Engineer: The target is a BppU N-terminal domain-containing protein, and the site is a patch of helices and loops facing an antibody Fv.

Target sequence: MSNFVFKRGDTFNLNLQLVDMDDALQYPANDVRRAIDLTGYTFTSQVKTLDGTAVATLTCAVLNQSTQKGWLNVKSEASTAAWPLGLCQMDIKAVVSGTTQHTETLTFQVIDGVTA

Starting Fv: VH: QVQLVESGGGVVRPGRSLRLSCAASGFTFSDHIMNWVRQAPGKGLEWVAYITSDGNDKYYRDSVKGRFTISRDDSKNTLYLQMNSLRTEDTAVYYCARESLIVDENVPPTIVIDVWGLGTTVTVSS VL: DIVMTQSPLSLSVTPGEPASISCRSSQSLLRISGEIFLDWYLQKPGHSPQLLIYLASNRFSGVPDRFSGSGSGTEYTLKISRVEAEDVGVYYCMQDRSLPLTFGQGTKLEIK

Structure prediction before any mutation:
Amino acid sequence: MSNFVFKRGDTFNLNLQLVDMDDALQYPANDVRRAIDLTGYTFTSQVKTLDGTAVATLTCAVLNQSTQKGWLNVKSEASTAAWPLGLCQMDIKAVVSGTTQHTETLTFQVIDGVTA
Amino acid sequence: QVQLVESGGGVVRPGRSLRLSCAASGFTFSDHIMNWVRQAPGKGLEWVAYITSDGNDKYYRDSVKGRFTISRDDSKNTLYLQMNSLRTEDTAVYYCARESLIVDENVPPTIVIDVWGLGTTVTVSS
Amino acid sequence: DIVMTQSPLSLSVTPGEPASISCRSSQSLLRISGEIFLDWYLQKPGHSPQLLIYLASNRFSGVPDRFSGSGSGTEYTLKISRVEAEDVGVYYCMQDRSLPLTFGQGTKLEIK
Repeated sequence: MSNFVFKRGDTFNLNLQLVDMDDALQYPANDVRRAIDLTGYTFTSQVKTLDGTAVATLTCAVLNQSTQKGWLNVKSEASTAAWPLGLCQMDIKAVVSGTTQHTETLTFQVIDGVTA
Repeated sequence: QVQLVESGGGVVRPGRSLRLSCAASGFTFSDHIMNWVRQAPGKGLEWVAYITSDGNDKYYRDSVKGRFTISRDDSKNTLYLQMNSLRTEDTAVYYCARESLIVDENVPPTIVIDVWGLGTTVTVSS
Repeated sequence: DIVMTQSPLSLSVTPGEPASISCRSSQSLLRISGEIFLDWYLQKPGHSPQLLIYLASNRFSGVPDRFSGSGSGTEYTLKISRVEAEDVGVYYCMQDRSLPLTFGQGTKLEIK
């Protein structure tokens, strides 16, 4: 299932909050205790086609954890104009203290814009 | 000055009802998650109930679920606990307790119980 | 429910000497990011509880530096480097990793 449609050539820039998905946590969705403190993490992110062909490496920047706990900016510094049309996927690889995890995969449709 | 003052405690027979109130002053009541915590005579602390700052989510310990209702009236800066079908094991001092966001550049933001009321005594006996 | 178990349940300390209180949880209180949802409270005689330590190791505002907290996973310790007369009361650990919030049984600290 596609989460969104992206017009190639546009800026690819996402702000994402990383939250603990553990069902045993029963805090409300907006409780700050659900947000993951990203201090000390390193993040990498890639966009690939569904068959695994590389499309882009994204830049990850951890936002100020004292005011935006769990927030990460993920963007393409390079132009997206050459991205392949069709379904693409991405996730975020997180590393802290020797432990590696990936976020859930985000699937999206790449299309052309109408205006040139 | 931040203050929480409970009232409405008393001596009642099993099966009866009481309504506790907690009057808040010295802070913006609507910004805070609120709790009821109780302490039976000579015993430790036991969490009872929790209500979110917007009042939309309410949580209870299993032993009171279906019998107790937590609520808030932000226009009166007051927290309530409606206690129905009271049992002898509900005998305790009842505290209201405020949760606050802690923001410190050296510590990840979190929420703590930082202010407790004076307590009100509920005695349930035959 | 996460069960919190304290030891000892009672402690008698000579003024000026250290004290140590242990708290064990039935499940890990550690988040993947390293945060630990464990708080310590003191209830002085005749008073309501007051917060001492949050996130296992951080002193709350106004708490003397002779109090320190440590631990990880399921094992936690509150230490008082030099006990003073004003430190008497009952100490509770509490977890807020998941609802219901749960407290340890309490550790009563007395002066010899």

Analyst: All structures and binding effects here are predicted, not measured in a laboratory. Numbering is sequential along each chain; HC and LC mark the antibody's heavy and light chains, and unprefixed residues are the target's. The site lies within Asp20 to Tyr41 and Gln65 to Lys69.

Engineer: LC Glu35 forms a salt bridge with Lys69. What does LC Glu35 to Asp do?

Analyst: It scores below the start, which remains the incumbent. Its placement on the target is uncertain; perhaps the shorter acid reaches Lys69 poorly.

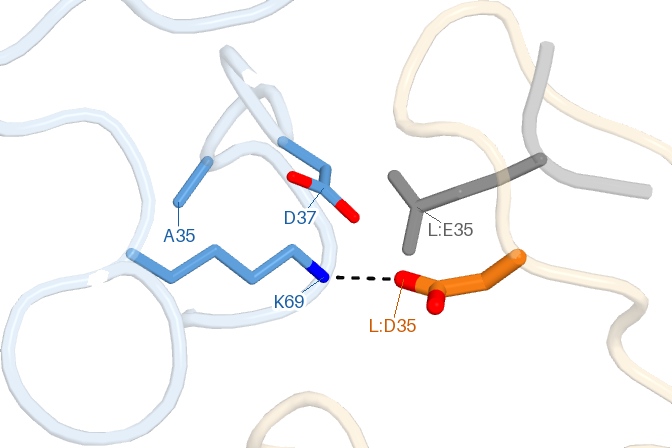
LC Glu35 to Asp, with the old side chain gray, the new one orange, and target Ala35, Asp37 and Lys69 blue. The close-ups each come from a single predicted structure, whose polar contacts are dashed; only those that persist from model to model count as bonds in the text.

Engineer: And LC Arg97 to Tyr? The arginine only grazes Leu25 and Tyr27.

Analyst: This candidate scores far above the start and becomes the incumbent. Tyrosine rests against Leu25, and the LC Leu99 backbone bonds to Gln26, though HC Thr52 leaves Pro28 and LC Arg31 loses its Asp20 salt bridge. A ring probably suits the nonpolar leucine better than a charge does.

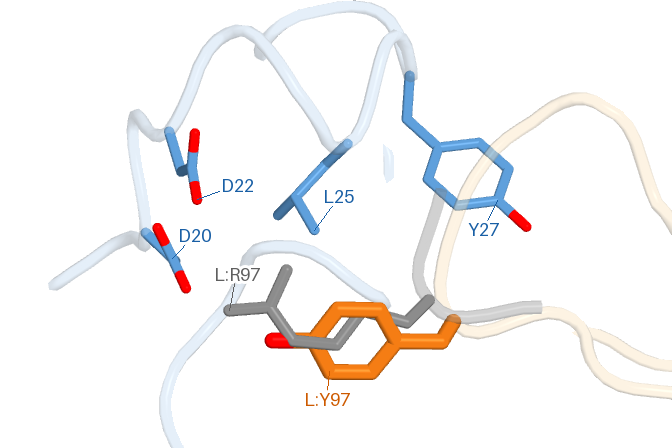
LC Arg97 to Tyr, near target Asp20, Leu25 and Tyr27.

Engineer: What about LC Glu35 to Asn? The glutamate now touches Asp37 as well as pairing with Lys69.

Analyst: That scores far below the incumbent, with no reliable placement. Asparagine is both shorter and neutral, so together with the aspartate result, this suggests that reach and charge both matter.

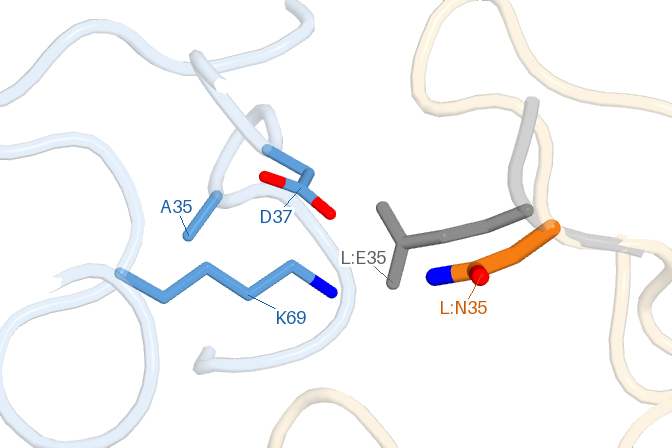
LC Glu35 to Asn, near target Ala35, Asp37 and Lys69.

Engineer: HC Pro109 lies against Ser66 and Lys69, its backbone hydrogen-bonded to the latter. How does HC Pro109 to Ala fare?

Analyst: It scores above the incumbent and is carried forward. Alanine keeps the Lys69 bond and adds a backbone-to-backbone bond with Gln65, plausibly because it has the amide hydrogen that proline lacks. The HC Asp104 and HC Val107 backbones bond to Ser66, and LC Asp96 settles against Arg33, while LC Leu99 loses its Gln26 bond.

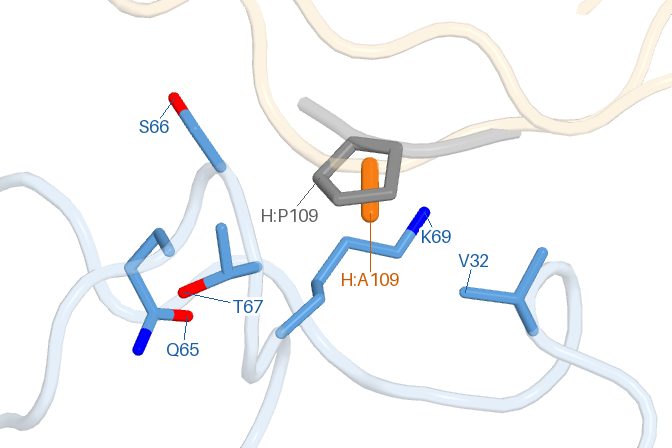
HC Pro109 to Ala, near target Gln65, Ser66 and Lys69.

Engineer: HC Ile111 sits against Val32 and Arg33. What happens with HC Ile111 to Asn?

Analyst: The two score about level, so isoleucine stays. Asparagine retains only the Val32 contact, suggesting that packing against Arg33 from here is dispensable.

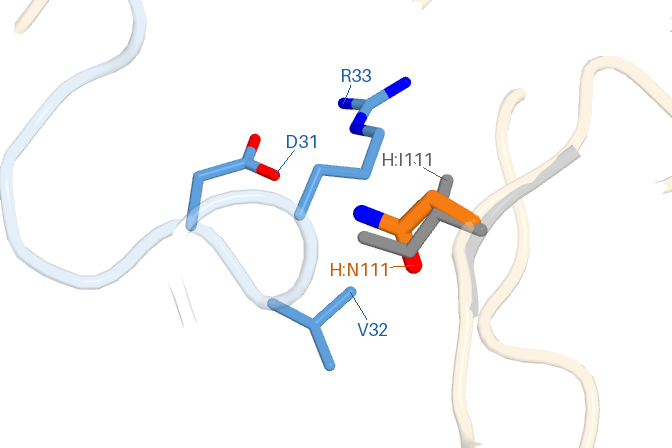
HC Ile111 to Asn, near target Asp31, Val32 and Arg33.

Engineer: And HC Val103 to Thr, where valine has no lasting target contact?

Analyst: It roughly ties and is not kept. Threonine reaches Ser66, but that touch apparently adds little.

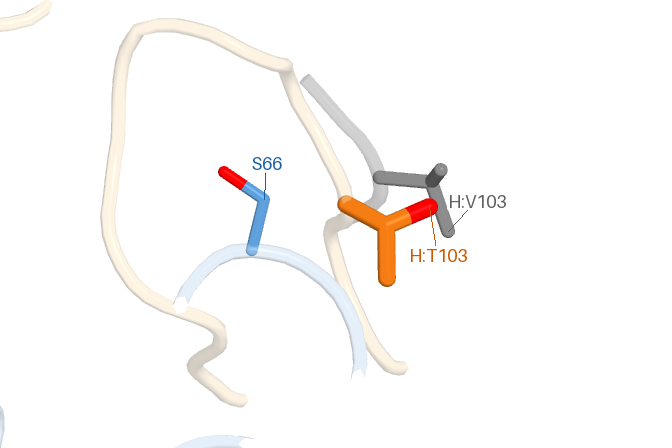
HC Val103 to Thr, near target Ser66.

Engineer: LC Ser98 touches Leu25. What comes of LC Ser98 to Ala?

Analyst: Essentially no change, and serine remains. Alanine also meets Leu25, so the hydroxyl seems unnecessary.

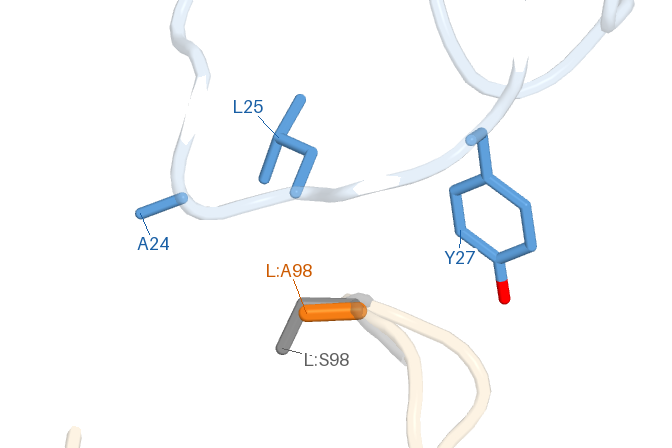
LC Ser98 to Ala, near target Ala24, Leu25 and Tyr27.

Engineer: In CDR-L1, LC Ser33 rests on Asp37 and Tyr41. How about LC Ser33 to Gly?

Analyst: Scoring above the incumbent, this candidate takes its place. Glycine only brushes Ile36, Asp37 and Tyr41, but neighboring LC Ile32 now packs against Ile36. Glycine's small size or flexibility may let the loop settle differently. Backbone bonds from CDR-H3 to Ser66 disappear.

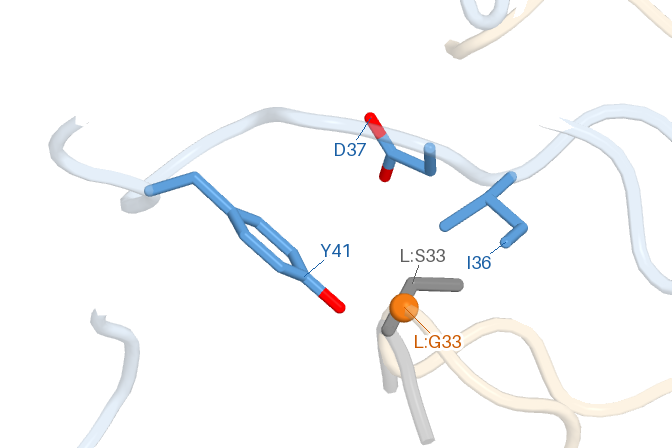
LC Ser33 to Gly, near target Ile36, Asp37 and Tyr41.

Engineer: Back at the isoleucine against Val32 and Arg33, what does HC Ile111 to Gln give?

Analyst: It scores on a par with the incumbent, which stays. Glutamine keeps both contacts, and HC Leu101 meets Val32. As with asparagine, the position appears to tolerate a polar side chain.

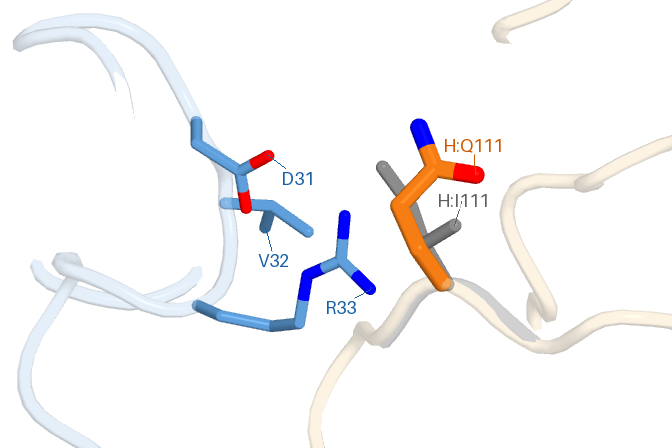
HC Ile111 to Gln, near target Asp31, Val32 and Arg33.

Engineer: HC Asp104 just skims Ser66. What about reversing its charge, HC Asp104 to Arg?

Analyst: The result is about even, so aspartate is retained. The arginine's backbone bonds to Ser66, as do those of HC Asn106 and HC Val107, while HC Pro108 leaves Lys69. The charge probably matters little because it has no partner.

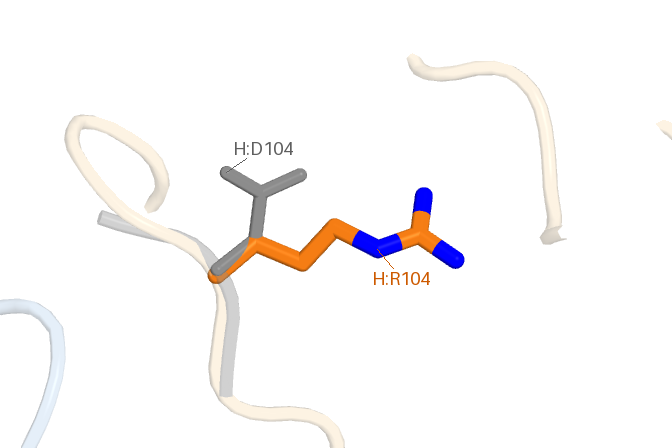
HC Asp104 to Arg, with no target residue close enough to draw.

Engineer: And LC Ile32 to Val, at the contact with Ile36?

Analyst: Neither scores clearly above the other, and isoleucine stays. Valine still reaches Ile36, so the extra carbon seems optional.

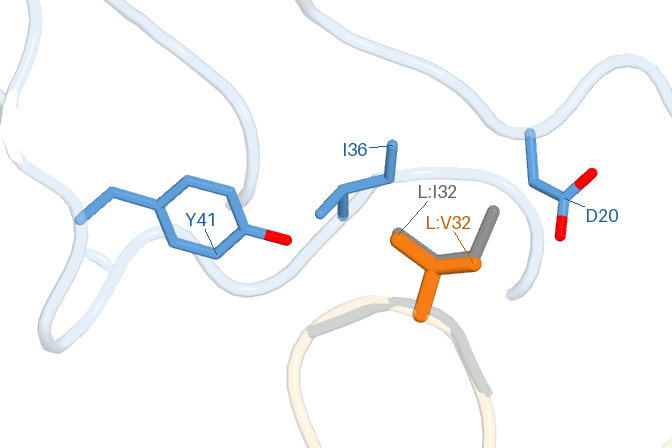
LC Ile32 to Val, near target Asp20, Ile36 and Tyr41.

Engineer: LC Leu99 lies against Gln26 and Tyr27 and bonds backbone to backbone with Leu25. How does LC Leu99 to Phe do?

Analyst: It scores far below the incumbent and is dropped. Phenylalanine still touches Gln26 and Tyr27, but the Leu25 bond is gone, and new HC contacts with Pro28 and Ser66 do not compensate. The bulkier ring may push the backbone out of alignment.

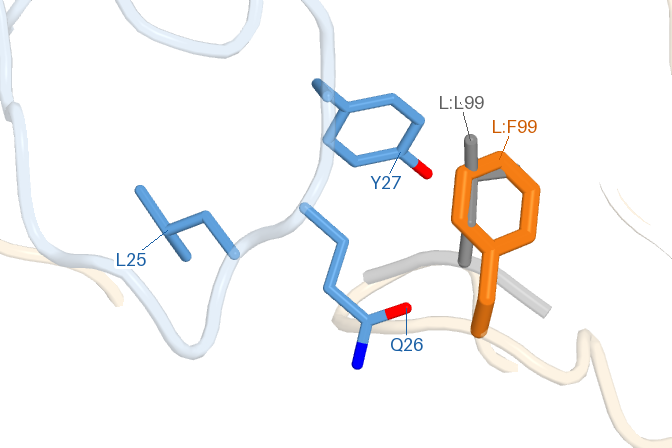
LC Leu99 to Phe, near target Leu25, Gln26 and Tyr27.

Engineer: HC Asp57 makes glancing contact with Pro28. What follows from HC Asp57 to Ile?

Analyst: A near tie leaves the incumbent in place. Isoleucine packs against Pro28 and HC Tyr59 against Gln26, but HC Tyr50 comes off Tyr27, so gains and losses may cancel.

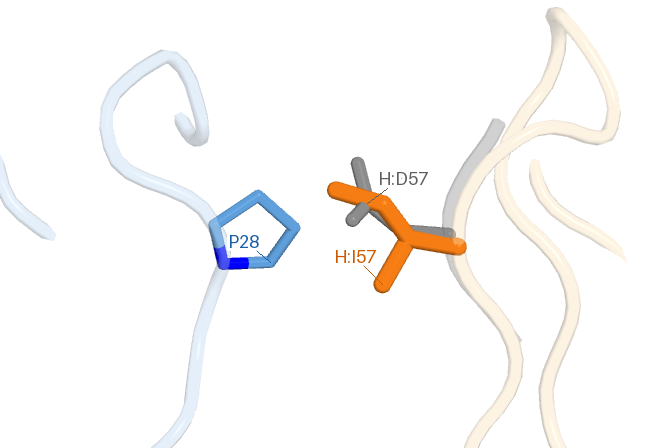
HC Asp57 to Ile, near target Pro28.

Engineer: HC Tyr50 touches Tyr27 and hydrogen-bonds to Asp31. What about HC Tyr50 to His?

Analyst: It scores much the same, and tyrosine stays. Histidine loses both contacts and merely grazes Arg33, while CDR-H3 regains bonds to Ser66. The contacts do not clearly explain this tolerance.

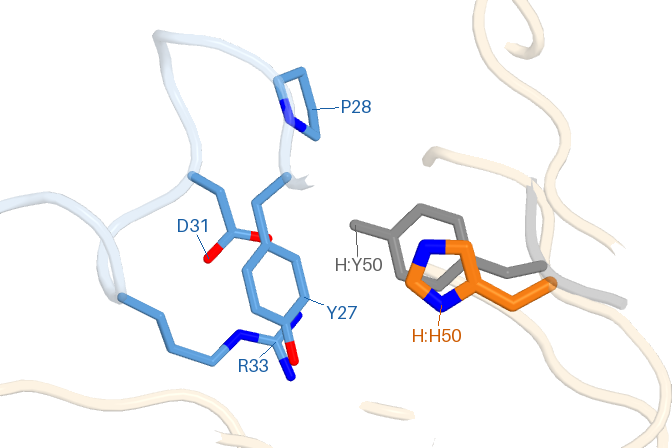
HC Tyr50 to His, near target Tyr27, Asp31 and Arg33.

Engineer: LC Arg31 lies along Leu25 and hydrogen-bonds to the Arg33 backbone. How does LC Arg31 to Phe compare?

Analyst: The candidate scores far below the incumbent and is set aside. It cannot be placed with confidence; a likely cause is that the ring cannot donate arginine's hydrogen bond.

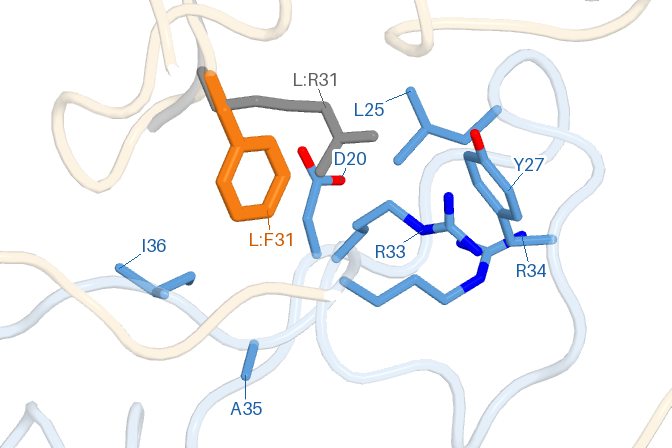
LC Arg31 to Phe, laid onto the incumbent's pose, near target Asp20, Leu25 and Arg33.

Engineer: HC Pro108 sits against Asp37 and Lys69. What does HC Pro108 to Arg do?

Analyst: Arginine scores far below proline, which is kept. It forms a salt bridge with Asp37 but loses the Lys69 contact. Its charge may sit badly near that lysine, or the loop may need proline's rigidity.

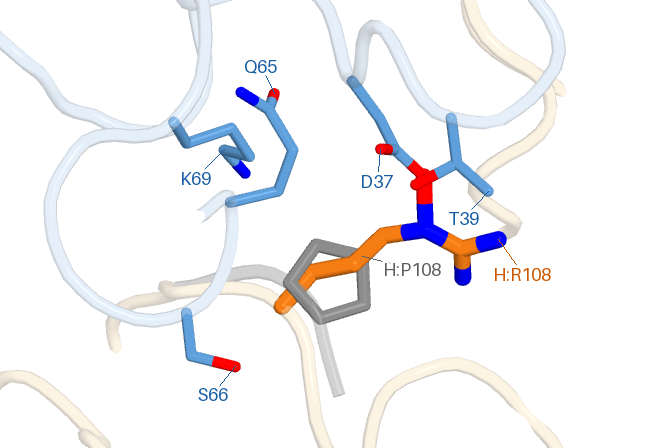
HC Pro108 to Arg, near target Asp37, Gln65 and Lys69.

Engineer: Which design is best overall?

Analyst: The one with the substitutions LC Arg97 to Tyr, HC Pro109 to Ala and LC Ser33 to Gly. It scores far above the start, with a confidently predicted interface.

Final Fv: VH: QVQLVESGGGVVRPGRSLRLSCAASGFTFSDHIMNWVRQAPGKGLEWVAYITSDGNDKYYRDSVKGRFTISRDDSKNTLYLQMNSLRTEDTAVYYCARESLIVDENVPATIVIDVWGLGTTVTVSS VL: DIVMTQSPLSLSVTPGEPASISCRSSQSLLRIGGEIFLDWYLQKPGHSPQLLIYLASNRFSGVPDRFSGSGSGTEYTLKISRVEAEDVGVYYCMQDYSLPLTFGQGTKLEIK

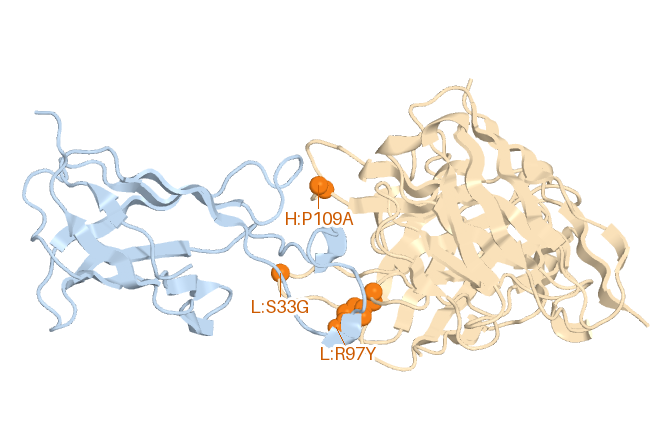
The final complex, target pale blue and binder pale orange, with side chains that differ from the start as orange spheres.

Engineer: What does this target want from a binder?

Analyst: Around Leu25 to Tyr27, the predictions favor an aromatic LC Tyr97 and a leucine-sized LC Leu99 with its backbone bond intact. Around Gln65 and Lys69, they favor the long acid LC Glu35, compact HC Pro108, and HC Ala109 with its free backbone amide. Near Ile36, they favor LC Gly33 beside a branched nonpolar residue such as LC Ile32.

LC Arg31 supplies a hydrogen bond to the Arg33 backbone. Arg33 also pairs with HC Glu99 and LC Asp96 and rests against LC Phe37, though no candidate varies those.

The predictions disfavor shortening or neutralizing LC Glu35, putting phenylalanine in place of LC Arg31 or LC Leu99, and replacing HC Pro108 with arginine. Extra contacts with Ser66 or Pro28 are not in themselves a sign of better predicted binding.